# Shaping a nanobody against DNA polymerase III subunit chi

The target, DNA polymerase III subunit chi from Litorivivens: MTQVDFYILQSAQPQDALLYGCRLAEKAHKRGMSIYLHCADEAQGRMVDDLLWSFSPQSFVPHALKSAGTDDSMVIAWDKEAPQGGDLFINFAPEIPDFFSRFARLGEIVCQANDWLAPSRDRYRFYKDRGYPLNTHKIA

The starting nanobody (VHH): QVQLVESGGGLVQAEGSLRLSCLVSGDISNILSSGWYRQAPGKQREFVARISDDDKTRYADSVRGRFTISKDNSKKTLYLQMGSLQPEDTAVYYCRLLADEAYWGQGTQVTVSS

Co-folded model of the target and the binder:
Amino acid sequence: MTQVDFYILQSAQPQDALLYGCRLAEKAHKRGMSIYLHCADEAQGRMVDDLLWSFSPQSFVPHALKSAGTDDSMVIAWDKEAPQGGDLFINFAPEIPDFFSRFARLGEIVCQANDWLAPSRDRYRFYKDRGYPLNTHKIA
Amino acid sequence: QVQLVESGGGLVQAEGSLRLSCLVSGDISNILSSGWYRQAPGKQREFVARISDDDKTRYADSVRGRFTISKDNSKKTLYLQMGSLQPEDTAVYYCRLLADEAYWGQGTQVTVSS
């Protein structure tokens, strides 16, 4: 059953949420995990791609946009086309696709922006009401 | 401390069958998923099959209907039953466990001749 982890940032800046999710992805990749970065749209996906490329030049993290069609250990996607599953699903979008349950772990990144925070509370309630294992991490 | 040892590989003719085994040794908890991957010469390692801690299975499209993943928790063993084998299934097959991190076996060679 998918293990759900919420990461609650103090920042209200959406860019900080993207950055934190990219740091999680890098850490998980170094542990041998496959990573699925779920974005709301292409614009957000392009921002995530830029962050992975430029933020951590030492990490040498291979990644690909879903539209590029590569079979990589790190994938950035914004469509609802279901993958075969994997290890870590990281969510940046207000909605979750039904196929999140094909992943062993789900990372929910939350910043304090109002239009980000309200959908995140709805998703938290969704996981809790359905009995998913759920952990909350308050980030300084 | 955690070791995964694959066995059951070998040479088989097309349309043949093999059963791979993966024995897990060492102390490991919170296994979220277990699976098989393969790597053909000159290609990237690819997903073959996965079984989650709640026994849900997933298969690569190329093997669906021909391969069956299973596990026996009492024997700490993961299995891959491979049927209707084709030359394109020739690869080194790796057992994998996901817990706090990913653990890999050393691989077992499967060679399918025409």

The site includes the target's N-terminal M1, T2 and Q3, its stretches R31 to S34 and S101 to R105, and its loop residues T70, Q84, G86 and D87. Numbering runs sequentially along each chain.

All structures and outcomes here are computed predictions, and real binding may differ. Each design mutates the parent sequence, meaning the best nanobody so far, and is compared with it.

## Around CDR1 and CDR3

Problem 1. The starting nanobody has no reliable placement on the target, so its contacts are unknown. What does L32→I do in CDR1?

Solution. Predicted affinity decreases. The side chain now branches closer to the backbone, but the placement stays uncertain and no contact explains the result.

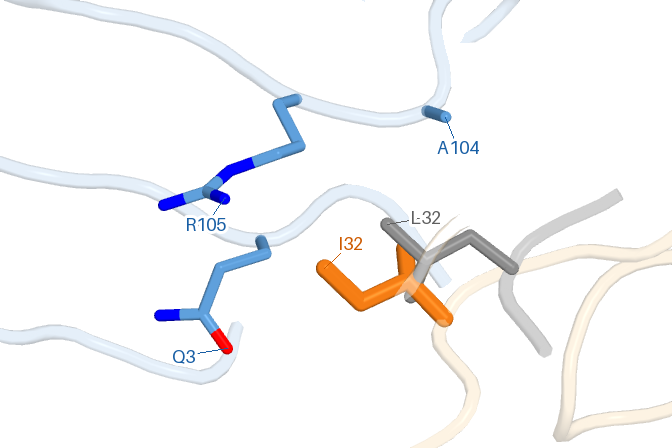
L32→I is shown with the old side chain in gray, the new one in orange, and target Q3, A104 and R105 in blue. In every panel, a dashed line is a polar contact in that particular model; the text counts only contacts that most of the models share.

Problem 2. In CDR3, R96→H exchanges a long, positive side chain for a mostly neutral ring. How does this design compare?

Solution. Predicted affinity is lower. Charge or reach may matter, though neither complex is defined well enough to tell.

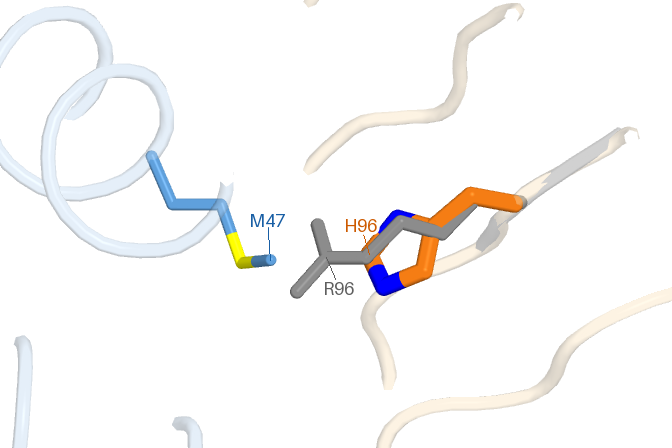
R96→H appears near target M47, with the parent laid onto the new pose.

Problem 3. What about R96→T, which puts a small polar residue at the same position?

Solution. Predicted affinity falls, and the binding mode remains unresolved. Both replacements shorten the side chain and give up its charge, suggesting that arginine supplies something useful.

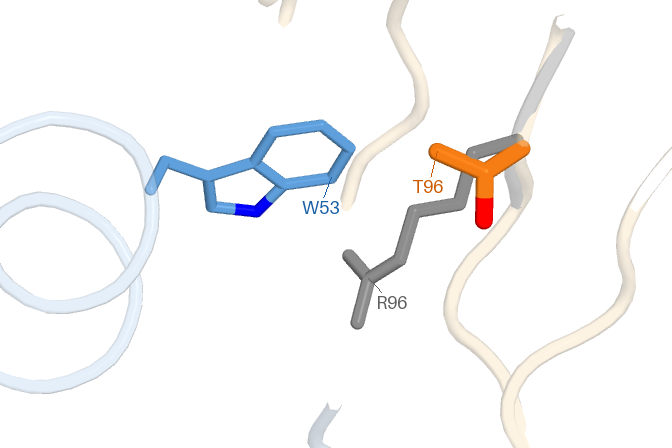
R96→T appears near target W53, with the parent laid onto the new pose.

Problem 4. L98→M keeps this CDR3 position hydrophobic but makes it more flexible. What follows?

Solution. The design has lower predicted affinity. Without a dependable pose, the cause is unclear.

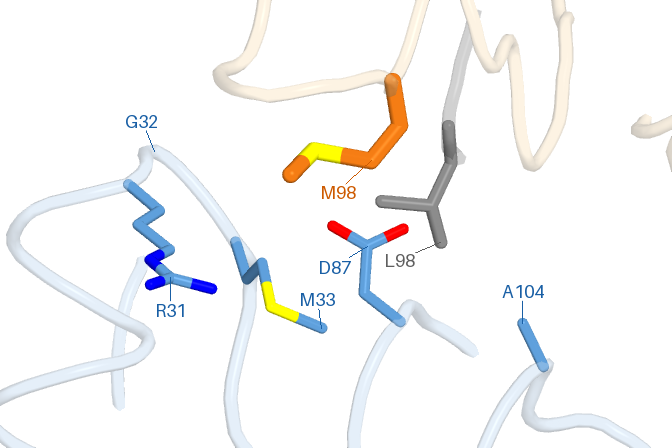
L98→M is shown with target M33, D87 and A104.

Problem 5. E101→I trades a negative charge in CDR3 for a branched hydrocarbon. Which way does the prediction move?

Solution. Predicted affinity decreases, again with no trustworthy contacts to explain it.

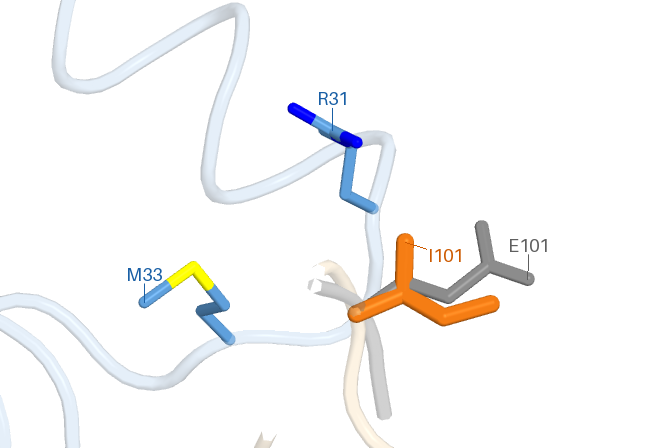
E101→I is shown beside target R31 and M33.

## CDR2 and its surroundings

Problem 6. S52→T adds a methyl group in CDR2, while K56→R swaps one positive residue for another. What is their joint effect?

Solution. Predicted affinity falls, so the starting nanobody remains the parent sequence. The placement is still uncertain, and the two effects cannot be separated.

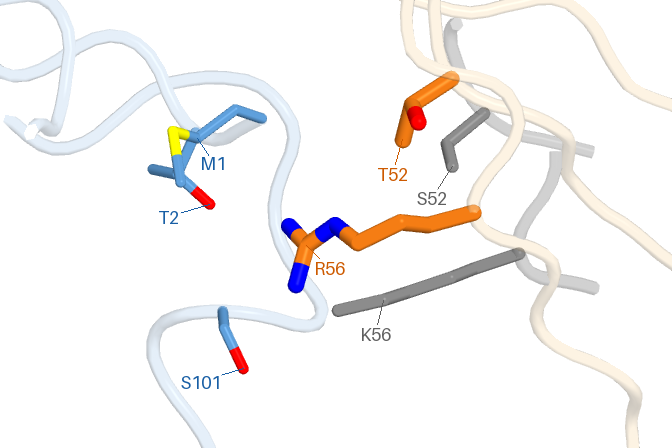
S52→T and K56→R are shown with target M1, T2 and S101.

Problem 7. D53→S removes a negative charge from CDR2, and R58→D turns a positive one negative. How does the pair fare?

Solution. Predicted affinity rises, and both mutations are carried forward. A credible pose emerges, with S53 grazing target M1 and D58 just reaching target Q84. Removing R58 may ease repulsion near target R102, but such light contacts explain little, and neither mutation is tested alone.

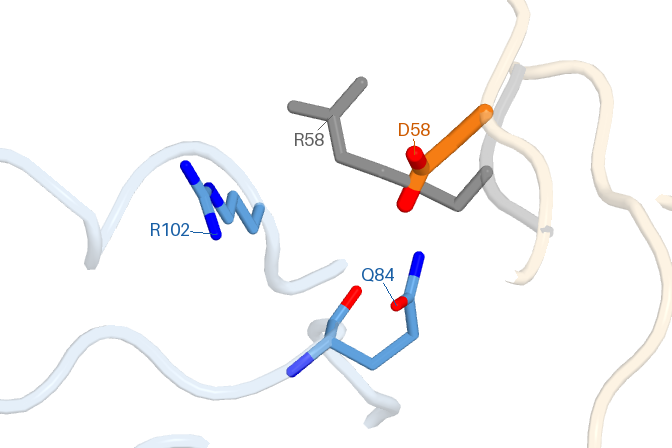
R58→D is shown with target Q84 and R102.

Problem 8. The binder's R50 hydrogen-bonds to the backbone of target Q84, and S52 brushes target M1. What happens with R50→H and S52→W together?

Solution. Predicted affinity falls sharply, and the pose becomes unreliable. Histidine may be too short to keep arginine's hydrogen bond, although this design cannot distinguish that from an effect of tryptophan's bulk.

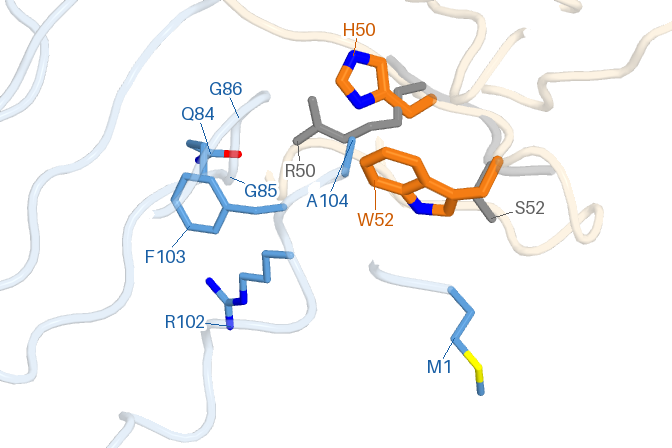
R50→H and S52→W are shown with target M1, Q84, G86 and A104.

Problem 9. S52→I alone replaces the serine that brushes target M1 with a larger, nonpolar residue. What is the result?

Solution. Predicted affinity increases, and I52 joins the parent sequence. It rests against target R102. Elsewhere, K56 gains hydrogen bonds to target S101, including its backbone, and D58 forms a salt bridge with target R102. The added packing plausibly settles the loop so that its neighbours can engage.

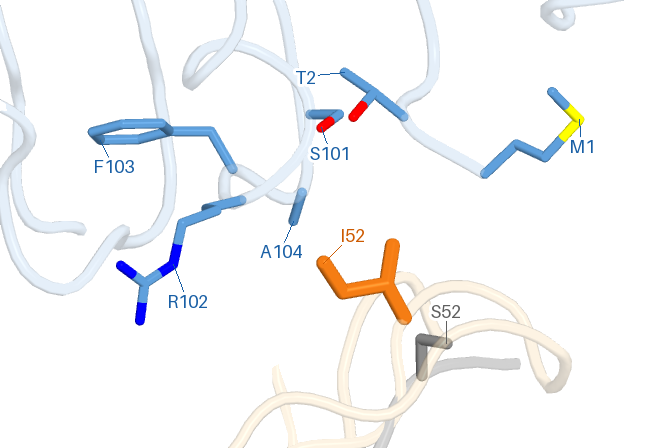
S52→I is shown with target M1, S101 and R102.

Problem 10. S53 now hydrogen-bonds to the backbone of target M1, while D100 in CDR3 makes glancing contact with target R31. What do S53→D and D100→K do?

Solution. Predicted affinity is much lower, with no dependable placement. Aspartate cannot donate a hydrogen bond as serine can, and lysine may repel target R31. Either or both could be responsible.

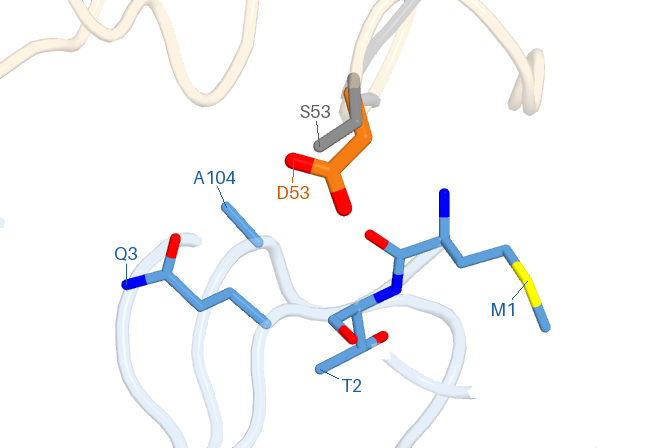
S53→D is laid onto the parent's pose near target M1, T2 and Q3.

Problem 11. Both I52 and D58 meet target R102, through packing and a salt bridge respectively. How does a design with I52→W and D58→L compare?

Solution. Predicted affinity is higher, and both mutations are kept. W52 lies against target M1, T2 and A104 and hydrogen-bonds to the backbones of target M1 and A104. L58 leans on target R102, whose side chain offers a nonpolar stretch as well as a charge.

The wider interface shifts too. L32 gains packing against target Q3 and A104, R50 moves its backbone hydrogen bond from target Q84 to G86, and S53 and K56 lose their bonds to the target backbone. Broader packing probably outweighs the lost polar contacts, though the credit belongs to the pair. Since tryptophan can fit here, R50→H becomes the likelier culprit in design 8.

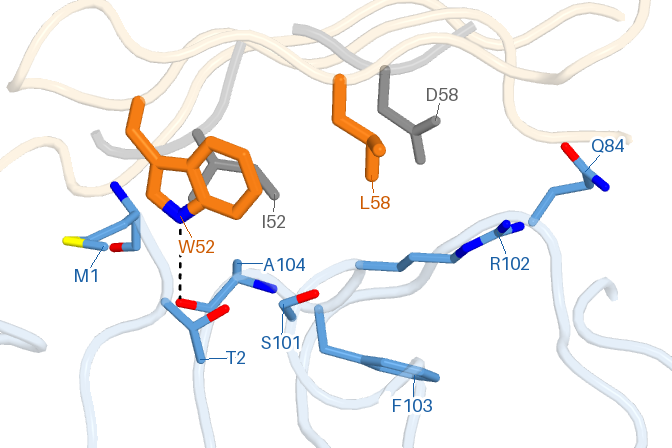
I52→W and D58→L are shown with target M1, T2, R102 and A104.

## At the target's N terminus

Problem 12. The binder's K56 lies against target M1. What comes of K56→R, this time on its own?

Solution. Predicted affinity decreases greatly. R56 only skims target M1, L32 and R50 lose their packing against target A104, and framework residue F47 loses its contact with target Q84. Arginine's broad end may nudge the whole nanobody out of position, even though the charge is unchanged.

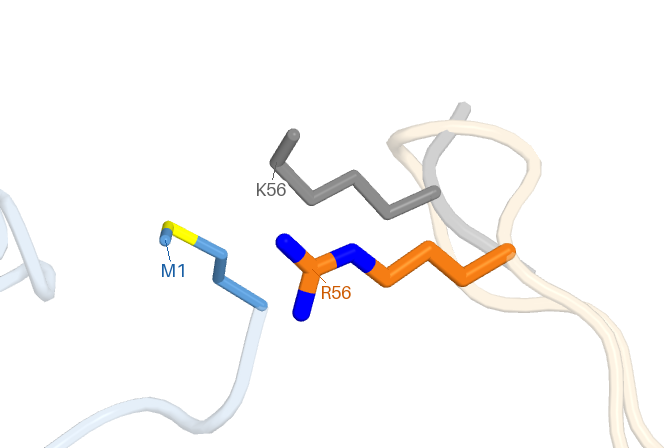
K56→R is shown beside target M1.

Problem 13. K56→T replaces that same lysine against target M1 with a short, hydroxyl-bearing residue. How does the prediction respond?

Solution. Predicted affinity rises, and T56 enters the parent sequence. It hydrogen-bonds to the backbone of target M1. A compact, neutral partner seems to suit this chain end better than either long, positive residue.

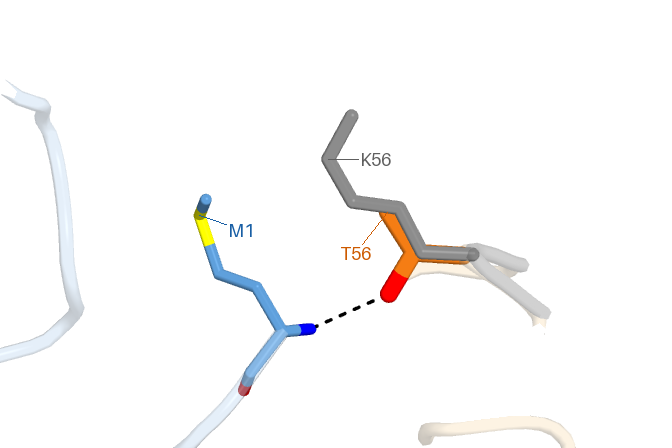
K56→T is shown beside target M1.

Problem 14. W52 covers target M1, T2 and A104 and bonds to the backbone there. What does restoring the original residue with W52→S do?

Solution. Predicted affinity falls steeply, so W52 stays. Serine hardly reaches target M1, L32 loses its packing against target Q3 and A104, and T56 loses its hydrogen bond. This single mutation isolates tryptophan's advantage over serine and suggests that the ring also holds neighbouring contacts in place.

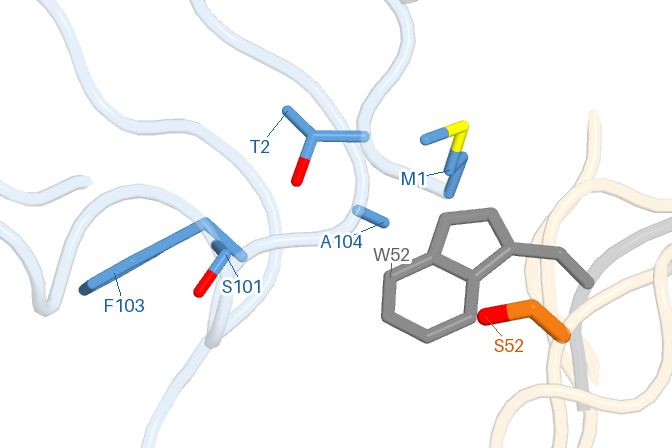
W52→S is shown with target M1, T2 and A104.

## Around the target's M33 and D87

Problem 15. In CDR3, L98 nestles against target M33 and D87. What is the effect of L98→Y?

Solution. Predicted affinity is far lower, and the nanobody can no longer be placed reliably. Tyrosine may be too large. Methionine also lost ground in the starting sequence, so leucine's particular shape may matter.

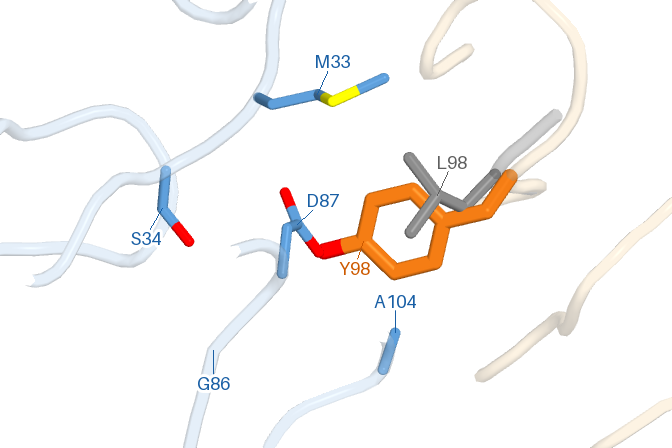
L98→Y is laid onto the parent's pose near target M33 and D87.

Problem 16. R50 hydrogen-bonds to the backbone of target G86 and rests on target A104. R96 bonds to the backbone of target G32 and forms a salt bridge with target D87. What follows from R50→Q with R96→M?

Solution. There is a large decrease in predicted affinity, and the pose is uncertain. Glutamine has less reach than arginine, and methionine cannot form the salt bridge. The effects are not separable, but the result agrees with the earlier replacements of these arginines.

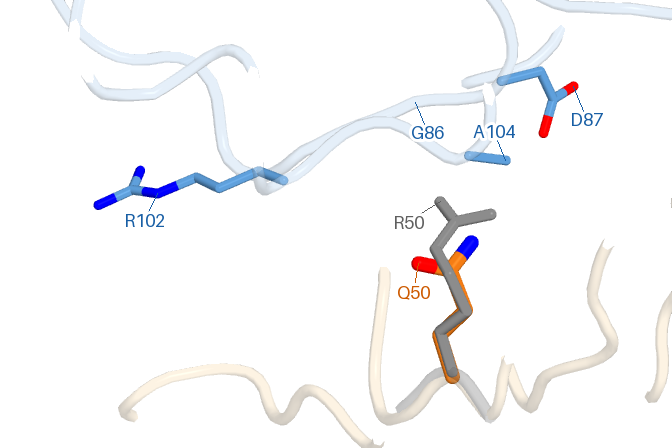
R50→Q is laid onto the parent's pose near target G86, D87 and A104.

Problem 17. The binder's A102 makes a backbone-to-backbone hydrogen bond with target R31 and sits against target G32 and M33. How does A102→W fare?

Solution. Predicted affinity decreases sharply, leaving no well-defined complex. Where two backbones approach this closely, there is probably room for a methyl group but not an indole ring.

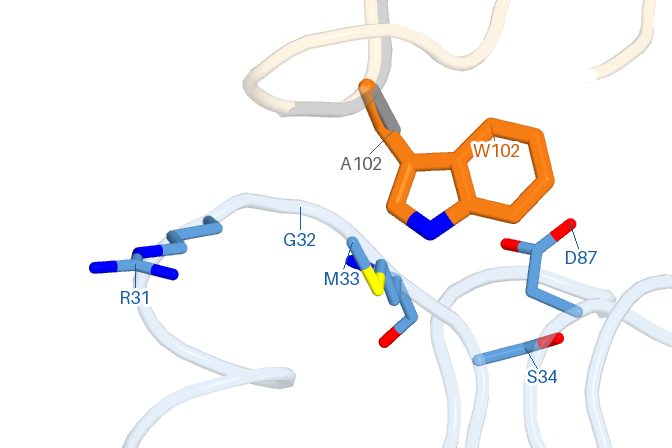
A102→W is laid onto the parent's pose near target R31, G32 and M33.

Problem 18. D54 in CDR2 hydrogen-bonds to the backbone of target M1, and L98 contacts target M33 and D87. What happens with D54→F and L98→P?

Solution. Predicted affinity is much lower, and the binding mode is unresolved. Phenylalanine's side chain cannot make the hydrogen bond, while proline may distort CDR3 and give up leucine's packing. Either could account for the loss.

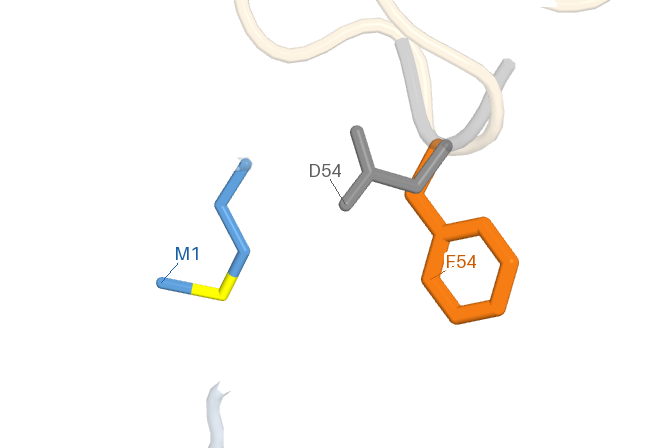
D54→F is laid onto the parent's pose beside target M1.

## The whole interface

Design 13 is the best overall, differing from the start by S52→W, D53→S, K56→T and R58→L, all in CDR2. Its predicted affinity is far higher than the starting nanobody's, and its interface is modelled with moderate confidence.

Its sequence: QVQLVESGGGLVQAEGSLRLSCLVSGDISNILSSGWYRQAPGKQREFVARIWSDDTTLYADSVRGRFTISKDNSKKTLYLQMGSLQPEDTAVYYCRLLADEAYWGQGTQVTVSS

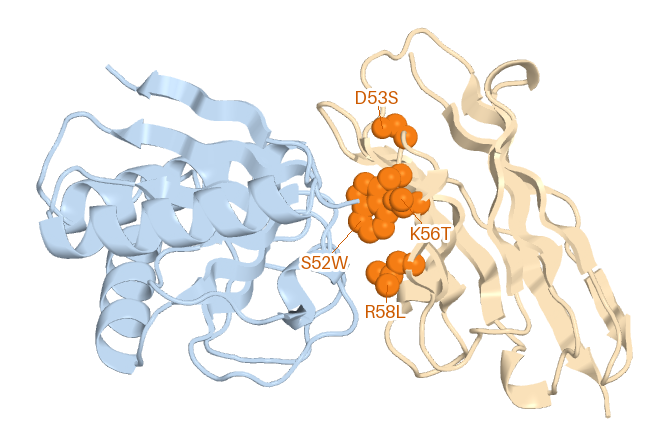
The final complex shows the target in pale blue and the binder in pale orange, with side chains that differ from the start as orange spheres.

In CDR2, the predictions favor tryptophan at 52 to cover target M1, T2 and A104, and short hydrogen-bonding residues, D54 and T56, to meet the backbone of target M1. Leucine at 58 provides nonpolar contact with target R102, although it is never tested alone. Outside this loop, L32 rests against target Q3, A104 and R105, and framework Q44 against target T70.

They also favor long, positive side chains at binder positions 50 and 96, reaching the backbones of target G86 and G32 respectively, with R96 also pairing with target D87. The rest of CDR3 does best with leucine at 98, glutamate at 101 against target R31, and a small alanine at 102. The changes to avoid, according to these predictions, are shrinking 52 to serine, placing arginine at 56, replacing R50 or R96, and putting large aromatic rings at 98 or 102.